# Interface mutations in a minibinder against a plasmid stabilization protein

The target is a plasmid stabilization system family protein from Desulfovibrionaceae.

Target sequence: MSNRRVRWLRLALRDMDAIMEHIAKDDAATAHEVASRILQACNTLSHSSERGRAGRVPGTRELVMVALPYIVAYRVVRDEVHILRVLHHRMQRSS

Starting binder sequence: NPSLEELIAIAKQLGKELGENFDEEDEDDEEEAEEEEAEMAGMSREELKEGALRYLHLAMLAAKAGFKELARIFWIKAKRYIRKASQ

Structure prediction before any mutation:
């Protein structure tokens, strides 16, 4: 079993920061729990990088969080998994 | 339950593991630091200590996963909570 190094890119780091600040305004313990679950899910990508679905952008994948309104956008580059974005998936789409 | 002294000790040890110095000033983003300072305004010392502990826990989880840059972000936040609680 090979493990890939999981690396957080700058936009994903900023996404996590913004998510934490947004949730913590109402409930700091919830913000902590949400962040903990997201980072633990990203950690599984080191050995299960194919568990996410194909992303909207070619060459990317999306890990849909269980029971949380977040999606982790990532890509696999050689021996690494690059965390690209952490997005709230309540995007408003008419179709 | 950790005292402020215990939180400082944990932060110093974790900082060393991340290649950071707890006593150094954070010079990266003063606008971000000011926003966090405003959010901490009005928090009791105990609330600040709880916030610090939560961010230290996140930093440790991220460091264990090998996410050093994420761990540093959480660690810096924890340091700001500790500093505010020390005032």
């Amino acid at each position: 079993m090979s493990n890939r190094r999981v690396r957080w890119l700058r936009l994903a780091l900023r996404d996590m920061d913004a998510i934490m600040e947004h949730i913590a305004k109402d409930d700091a313990a919830t913000a902590h729990e949400v962040a903990s679950r997201i980072l633990q899910a990203c950690n599984t990508l080191s050995h299960s990088s194919e568990r996410g679905r194909a992303g909207r952008v070619p060459g990317t994948r999306e890990l849909v969080m269980v029971a949380l309104p977040y999606i982790v956008a990532y890509r696999v580059v050689r021996d690494e998994v690059h965390i690209l974005r952490v997005l709230h998936h309540r995007m408003q789409r008419s179709s | 339950n950790p005292s402020l002294e215990e939180l400082i000790a944990i932060a110093k040890q974790l900082g060393k593991e991340l290649g950071e110095n707890f006593d150094e000033e954070d010079e990266d983003d003063e606008e971000e630091a000011e926003e966090e300072e405003a959010e901490m305004a009005g928090m009791s010392r105990e609330e600040l200590k709880e916030g610090a502990l939560r961010y230290l826990h996140l930093a440790m989880l991220a460091a264990k996963a090998g996410f050093k840059e994420l761990a540093r972000i959480f660690w810096i936040k924890a340091k700001r909570y500790i500093r505010k609680a020390s005032q």

All structures and binding changes described here are computational predictions, not experimental observations.

## Hydrophobic contacts and the acidic patch

In design 1, the predicted consequence of binder mutations p.Leu58Ile and p.Lys77Ile is greatly weakened binding relative to the starting template. Leu58 originally rests against target Met20, His32, Ala35 and Ser36, while Lys77 forms salt bridges with target Asp17 and Glu21. The variant cannot be placed reliably, but lost charge pairing is a plausible cause.

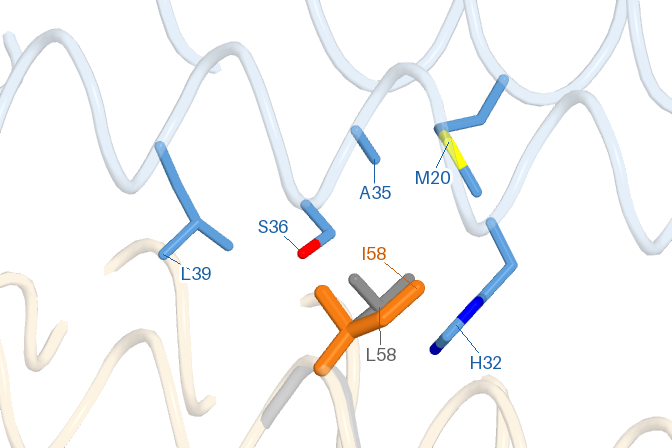
Mutation p.Leu58Ile on the template's pose near target Met20, His32 and Ala35, with the old side chain gray, the new one orange and target residues blue. In every panel, a dashed line is a polar contact in that particular model; only those that persist from model to model count as bonds in the text.

In simulations, design 2, with p.Arg54Phe and p.Lys77Ile, is predicted to bind far less favorably than the template. Arg54 originally touches target Ala28, Ala29 and His32; the new contacts are uncertain. Both designs so far remove Lys77, suggesting that its charge matters.

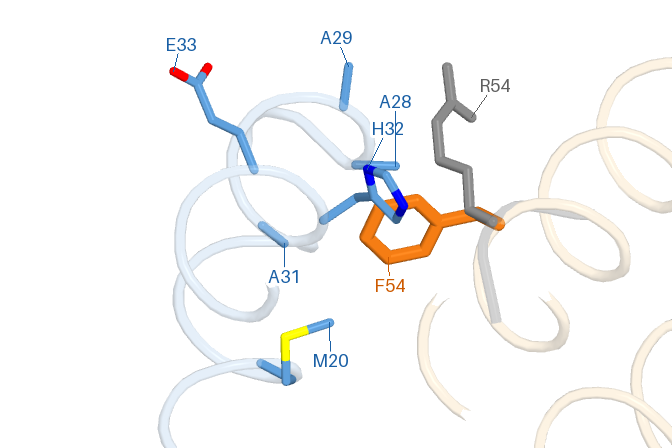
Mutation p.Arg54Phe on the template's pose, near target Ala28, Ala29 and His32.

When p.Glu69Phe and p.Leu70Val are introduced in design 3, the modelled complex is weaker. In the template, Glu69 only grazes target Trp8 and Leu13, whereas Leu70 sits against both. No dependable arrangement emerges to explain the loss.

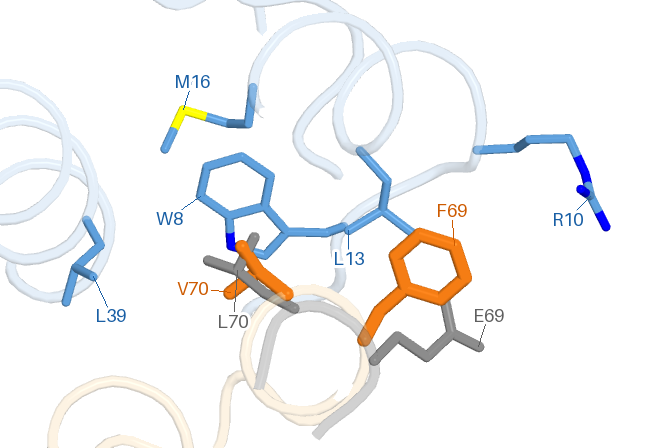
Mutations p.Leu70Val and p.Glu69Phe on the template's pose, near target Trp8 and Leu13.

In design 4, p.Leu58Ser, p.Ala65Gln and p.Lys77Arg are predicted to make the binder less sticky. Its placement is unresolved. Arginine retains the positive charge, but serine gives up a nonpolar surface and glutamine adds bulk beside target Asn43. Any of these mutations could contribute.

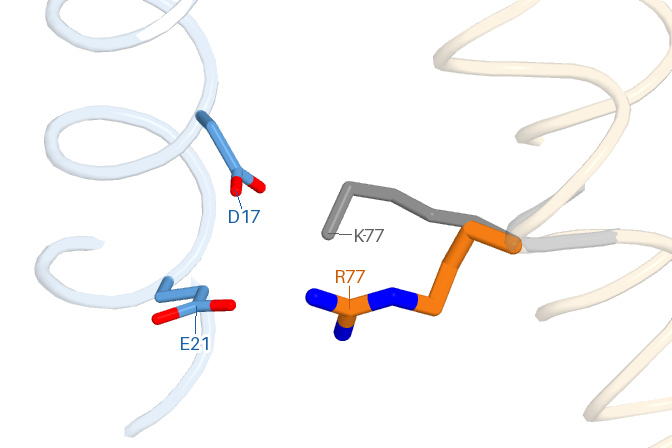
Mutation p.Lys77Arg on the template's pose, near target Asp17 and Glu21.

Design 5, bearing p.Arg54Phe and p.Phe67Val, is predicted to stick far better and becomes the template. Phe54 lies against target Met20, Ala24, Ala28, Ala31 and His32, a largely nonpolar patch suited to an aromatic ring. Val67 keeps target Trp8 and Leu39 but no longer reaches Val6, Cys42 or Asn43. The broader packing at position 54 probably drives the gain, although neither mutation is tested alone.

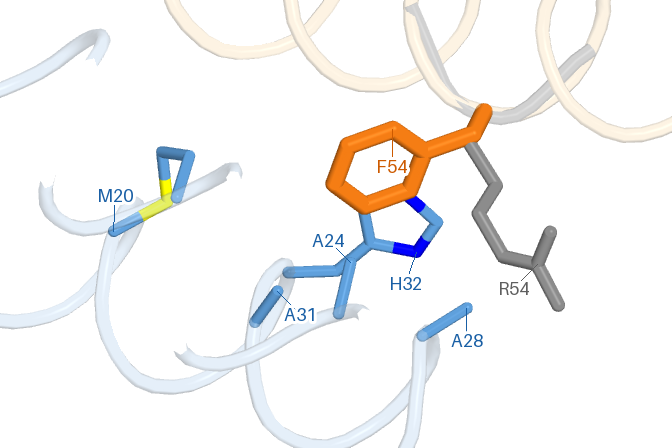
Mutation p.Arg54Phe near target Met20, Ala24 and His32, with the earlier binder laid onto the variant's pose.

## Helix 4 and its neighbours

For design 6, with p.Glu69Asp and p.Ile73Tyr, the computed result is approximate parity with the template, which is retained. Ile73 touches only target Leu13, whereas Tyr73 also reaches Arg10 and Arg14 and hydrogen bonds to Asp17. However, the shorter Asp69 draws back from target Leu13, and binder Phe54 and His57 lose hydrogen bonds to target His32. These effects may cancel.

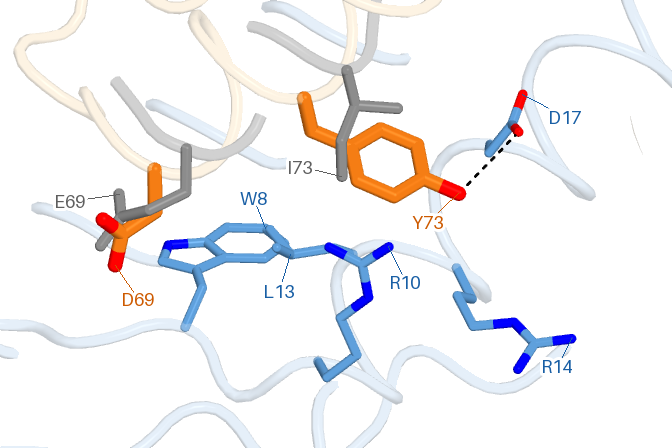
Mutations p.Ile73Tyr and p.Glu69Asp near target Trp8, Leu13 and Asp17.

The expected consequence of p.Leu58Val and p.Leu70Tyr in design 7 is much weaker binding. The template's leucines cover target Met20 and His32, and Leu13 and Met16, respectively. Valine may be too short and tyrosine too bulky, though no trustworthy complex is available to show this.

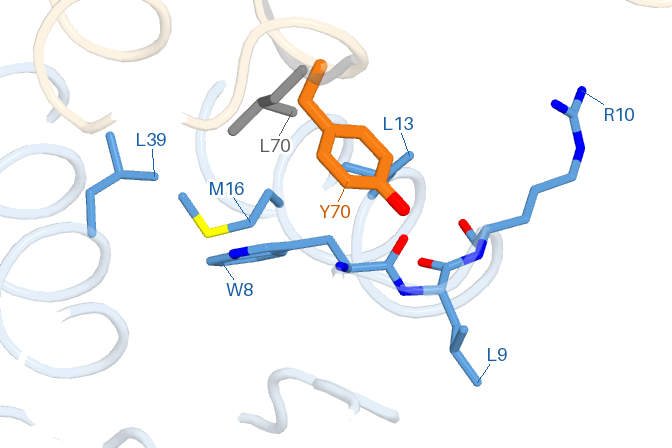
Mutation p.Leu70Tyr on the template's pose, near target Trp8, Leu13 and Met16.

In simulations, design 8, with p.His57Ile, p.Val67Phe and p.Glu69Asp, is predicted to bind less favorably than the template. Phe67 recovers its wider contacts, but Ile57 cannot keep histidine's hydrogen bond to target His32, and Asp69 scarcely reaches target Leu13. The losses may outweigh the restored packing here.

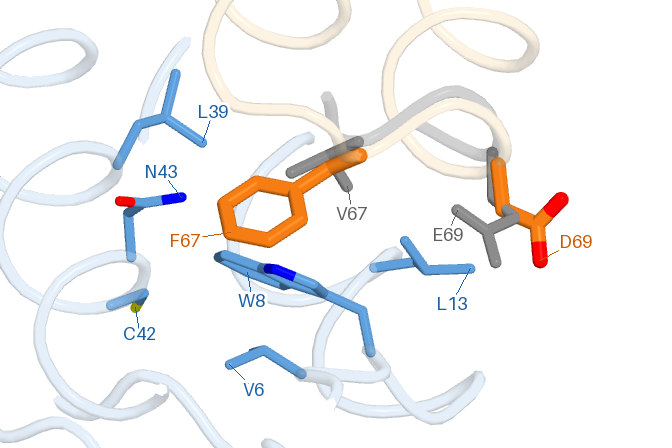
Mutations p.Val67Phe and p.Glu69Asp near target Val6, Trp8, Leu13 and Leu39.

When p.His57Ile and p.Ile73Tyr are introduced in design 9, the modelled complex is tighter, and both are carried forward. Ile57 stays against target His32 without the hydrogen bond, while Tyr73 repeats its contacts from design 6. Binder Glu32 gains a salt bridge to target Arg10, and binder Tyr55 a hydrogen bond to target Asp17. Design 6 also has these additions, so the benefit seems to depend on positions 57 and 69.

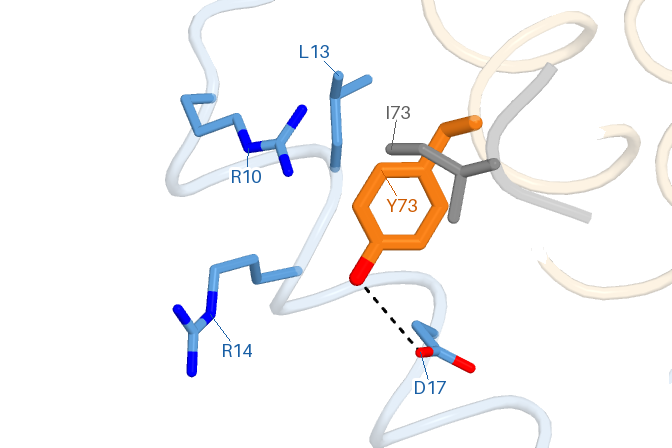
Mutation p.Ile73Tyr near target Arg10, Leu13, Arg14 and Asp17.

In design 10, p.Glu69Asp and p.Tyr73Lys are predicted to render the binder much less sticky. Asp69 pairs with target Arg10 and Lys73 with target Asp17, but the binder sits differently. These salt bridges apparently cannot replace tyrosine's packing and Glu69's hydrogen bond to the backbone of target Trp8.

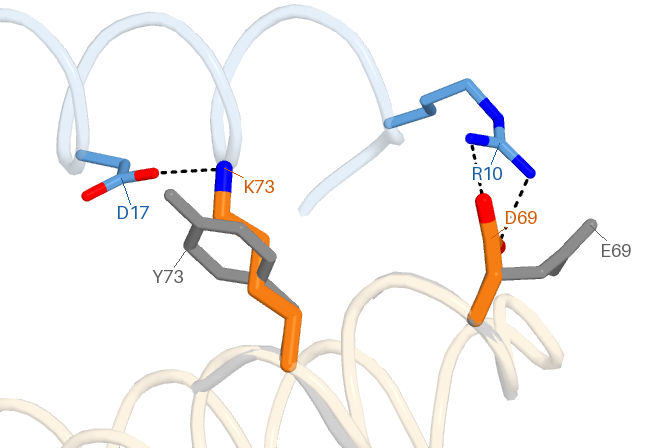
Mutations p.Tyr73Lys and p.Glu69Asp near target Arg10 and Asp17, with the earlier binder laid onto the variant's pose.

## Acidic helix 2 and the hydrophobic face

Design 11, bearing p.Glu39Lys and p.Tyr73Lys, is expected to stick far worse than the template. Lys39 turns a like-charge encounter with target Glu21 into a salt bridge, and Lys73 pairs with target Asp17, yet the binder again shifts. The shared p.Tyr73Lys is the likely culprit, perhaps because lysine does not cover target Leu13.

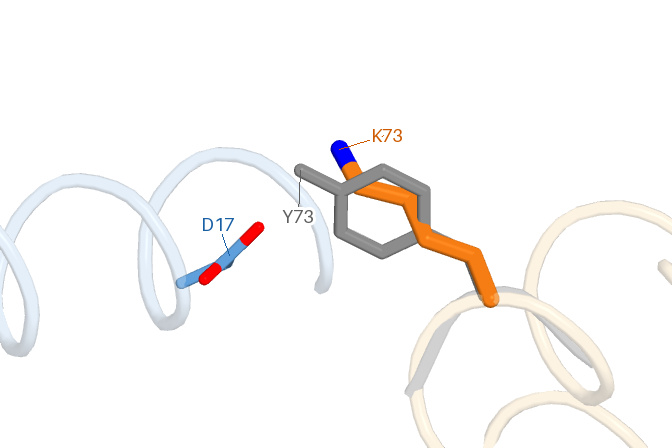
Mutation p.Tyr73Lys near target Asp17, with the earlier binder laid onto the variant's pose.

For design 12, with p.Glu32Asp and p.Ala62Phe, the computed result is a loss in binding. Asp32 preserves the salt bridges to target Arg10 and Arg14. Phe62 meets target Met16 and Leu39, where alanine only brushes Leu39. The added bulk may disturb helix 3, since binder Tyr55 loses target Asp17 and binder Leu61 moves from target His32 to Ser36.

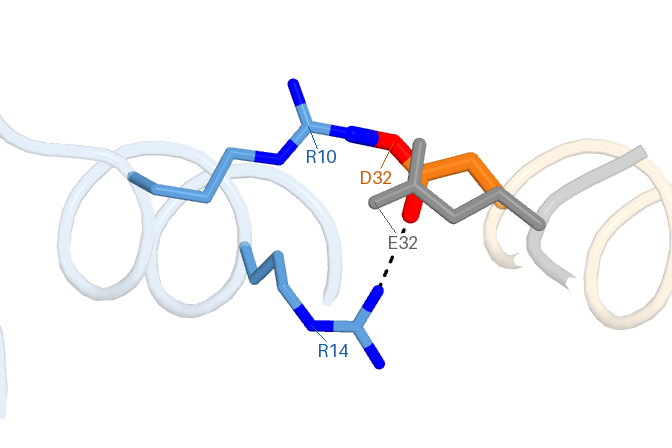
Mutation p.Glu32Asp near target Arg10 and Arg14.

The predicted consequence of p.Glu36Gln, p.Val67Phe and p.Glu69Asp is strengthened binding, making design 13 the template. Phe67 regains target Val6, Cys42 and Asn43. Asp69 keeps the hydrogen bond to the backbone of target Trp8 and, like binder Leu70, now leans on that residue. Binder Asp29 pairs with target Arg10, although binder Tyr73 loses its hydrogen bond. Position 36 has no persistent contact before or after, but removing its charge may ease repulsion from the target's acidic patch. Design 8 shares the mutations at 67 and 69, so their value appears to depend on context.

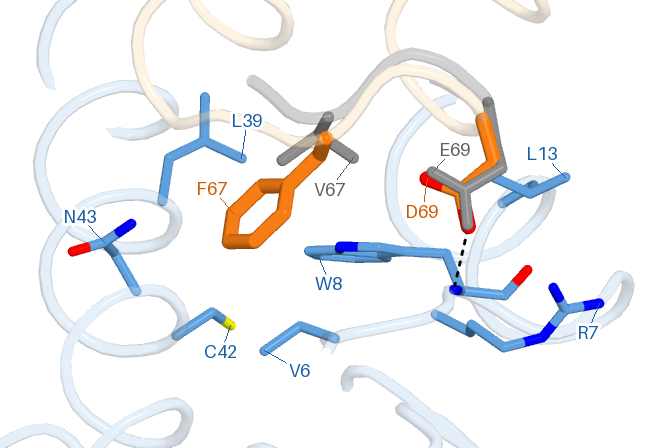
Mutations p.Val67Phe and p.Glu69Asp near target Val6, Trp8, Cys42 and Asn43.

## Packing along helices 3 and 4

In simulations, design 14, with p.Leu70Val and p.Tyr73Phe, is predicted to bind about as favorably as the template, which stays in place. Val70 keeps target Trp8 and Leu13 but loses Met16. Phe73 keeps target Leu13 and Asp17 and adds Arg10, suggesting that the ring matters more than the hydroxyl.

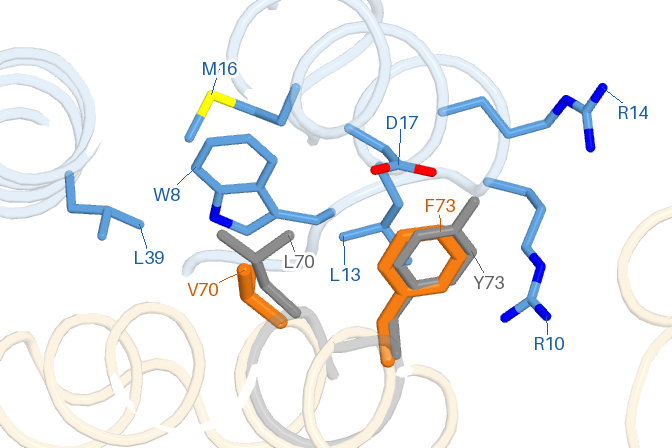
Mutations p.Tyr73Phe and p.Leu70Val near target Trp8, Leu13, Met16 and Asp17.

When p.Leu61Trp and p.Phe67Leu are introduced in design 15, the modelled complex is much weaker. Trp61 contacts target Ser36 instead of His32, and Leu67 falls short of target Cys42 and Asn43. Binder Ala65 also loses its backbone hydrogen bond to target Asn43. Crowding at 61, reduced coverage at 67 or both may be responsible.

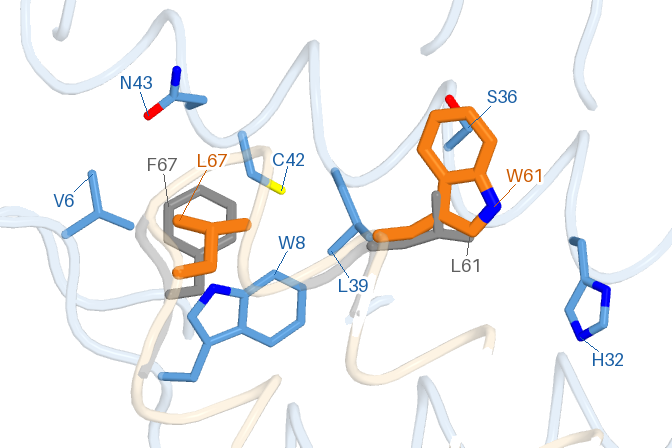
Mutations p.Phe67Leu and p.Leu61Trp near target Trp8, His32, Ser36 and Asn43.

In design 16, p.Phe54Val, p.Tyr55Ser and p.Ala62Pro are predicted to leave the binder far less sticky. Val54 only skims target Ala24 and Ala28, and Ser55 lacks tyrosine's hydrogen bonds to target Asp17 and Glu21. Both side chains seem too short. Pro62 touches target Leu39 but may strain helix 3.

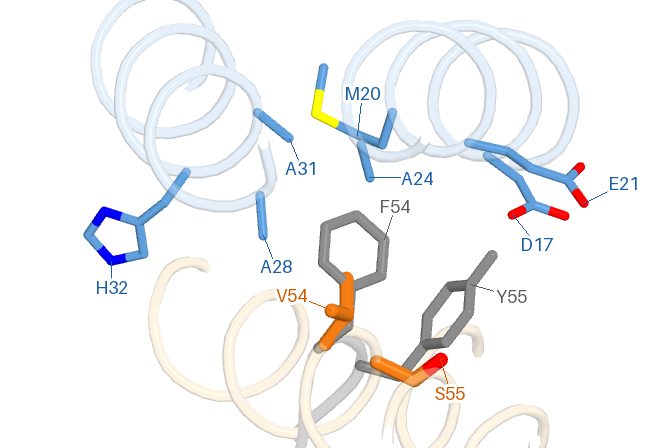
Mutations p.Phe54Val and p.Tyr55Ser near target Asp17, Glu21, Ala24 and Ala28.

Design 17, bearing p.Asp29Ser, p.Tyr55Asn and p.Leu58Trp, is expected to stick far worse than the template. Ser29 gives up the salt bridge to target Arg10, and Asn55 the hydrogen bonds to target Asp17 and Glu21. Trp58 adds target Ala31 and Ala35 to leucine's contacts, which apparently does not compensate.

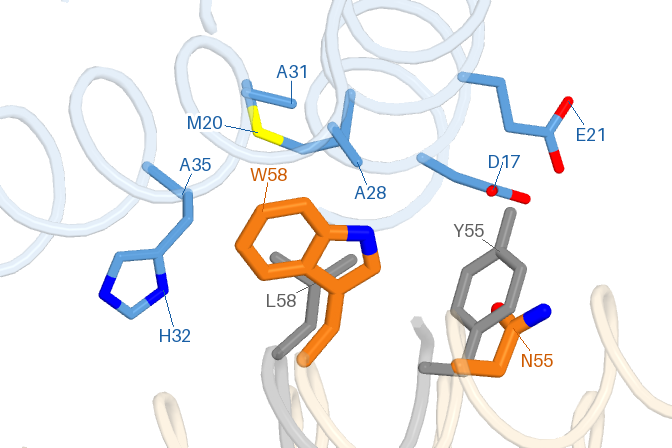
Mutations p.Leu58Trp and p.Tyr55Asn near target Asp17, Met20, Glu21 and His32.

## The whole interface

Design 13 is the best overall, with a confidently modelled interface and far stronger predicted binding than the start. It carries p.Glu36Gln, p.Arg54Phe, p.His57Ile, p.Glu69Asp and p.Ile73Tyr.

Final binder sequence: NPSLEELIAIAKQLGKELGENFDEEDEDDEEEAEEQEAEMAGMSREELKEGALFYLILAMLAAKAGFKDLARYFWIKAKRYIRKASQ

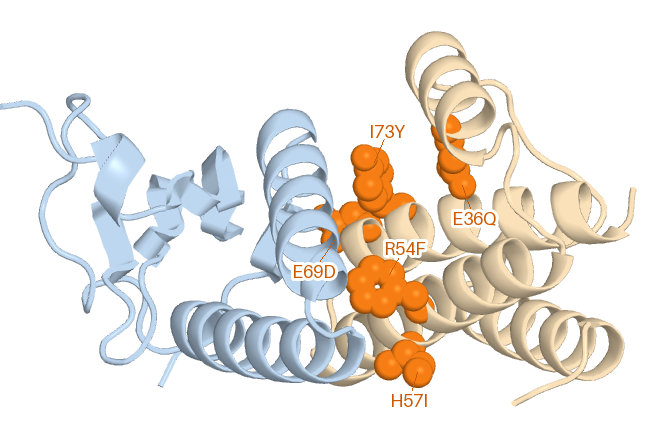
The final complex, with the target pale blue, the binder pale orange and side chains that differ from the start as orange spheres.

Because mutations come in groups, individual preferences remain inferences. The predictions favor aromatic rings at binder position 54, against target Met20 and its nearby alanines, and at 73, over target Leu13. They favor medium-sized aliphatic residues at 57, 58 and 61 around target His32, and leucine or valine at 70. Beside target Trp8 and Leu39, position 67 suits phenylalanine or, in some backgrounds, valine.

Among polar contacts, the predictions favor binder Tyr55 and Lys77 facing target Asp17 and Glu21, and acidic residues at 29, 32 and 35 facing target Arg10 and Arg14. They disfavor designs that remove the charge at 77, put lysine at 73, shorten 54 or 55, or place bulky aromatics at 58, 61, 62 or 70.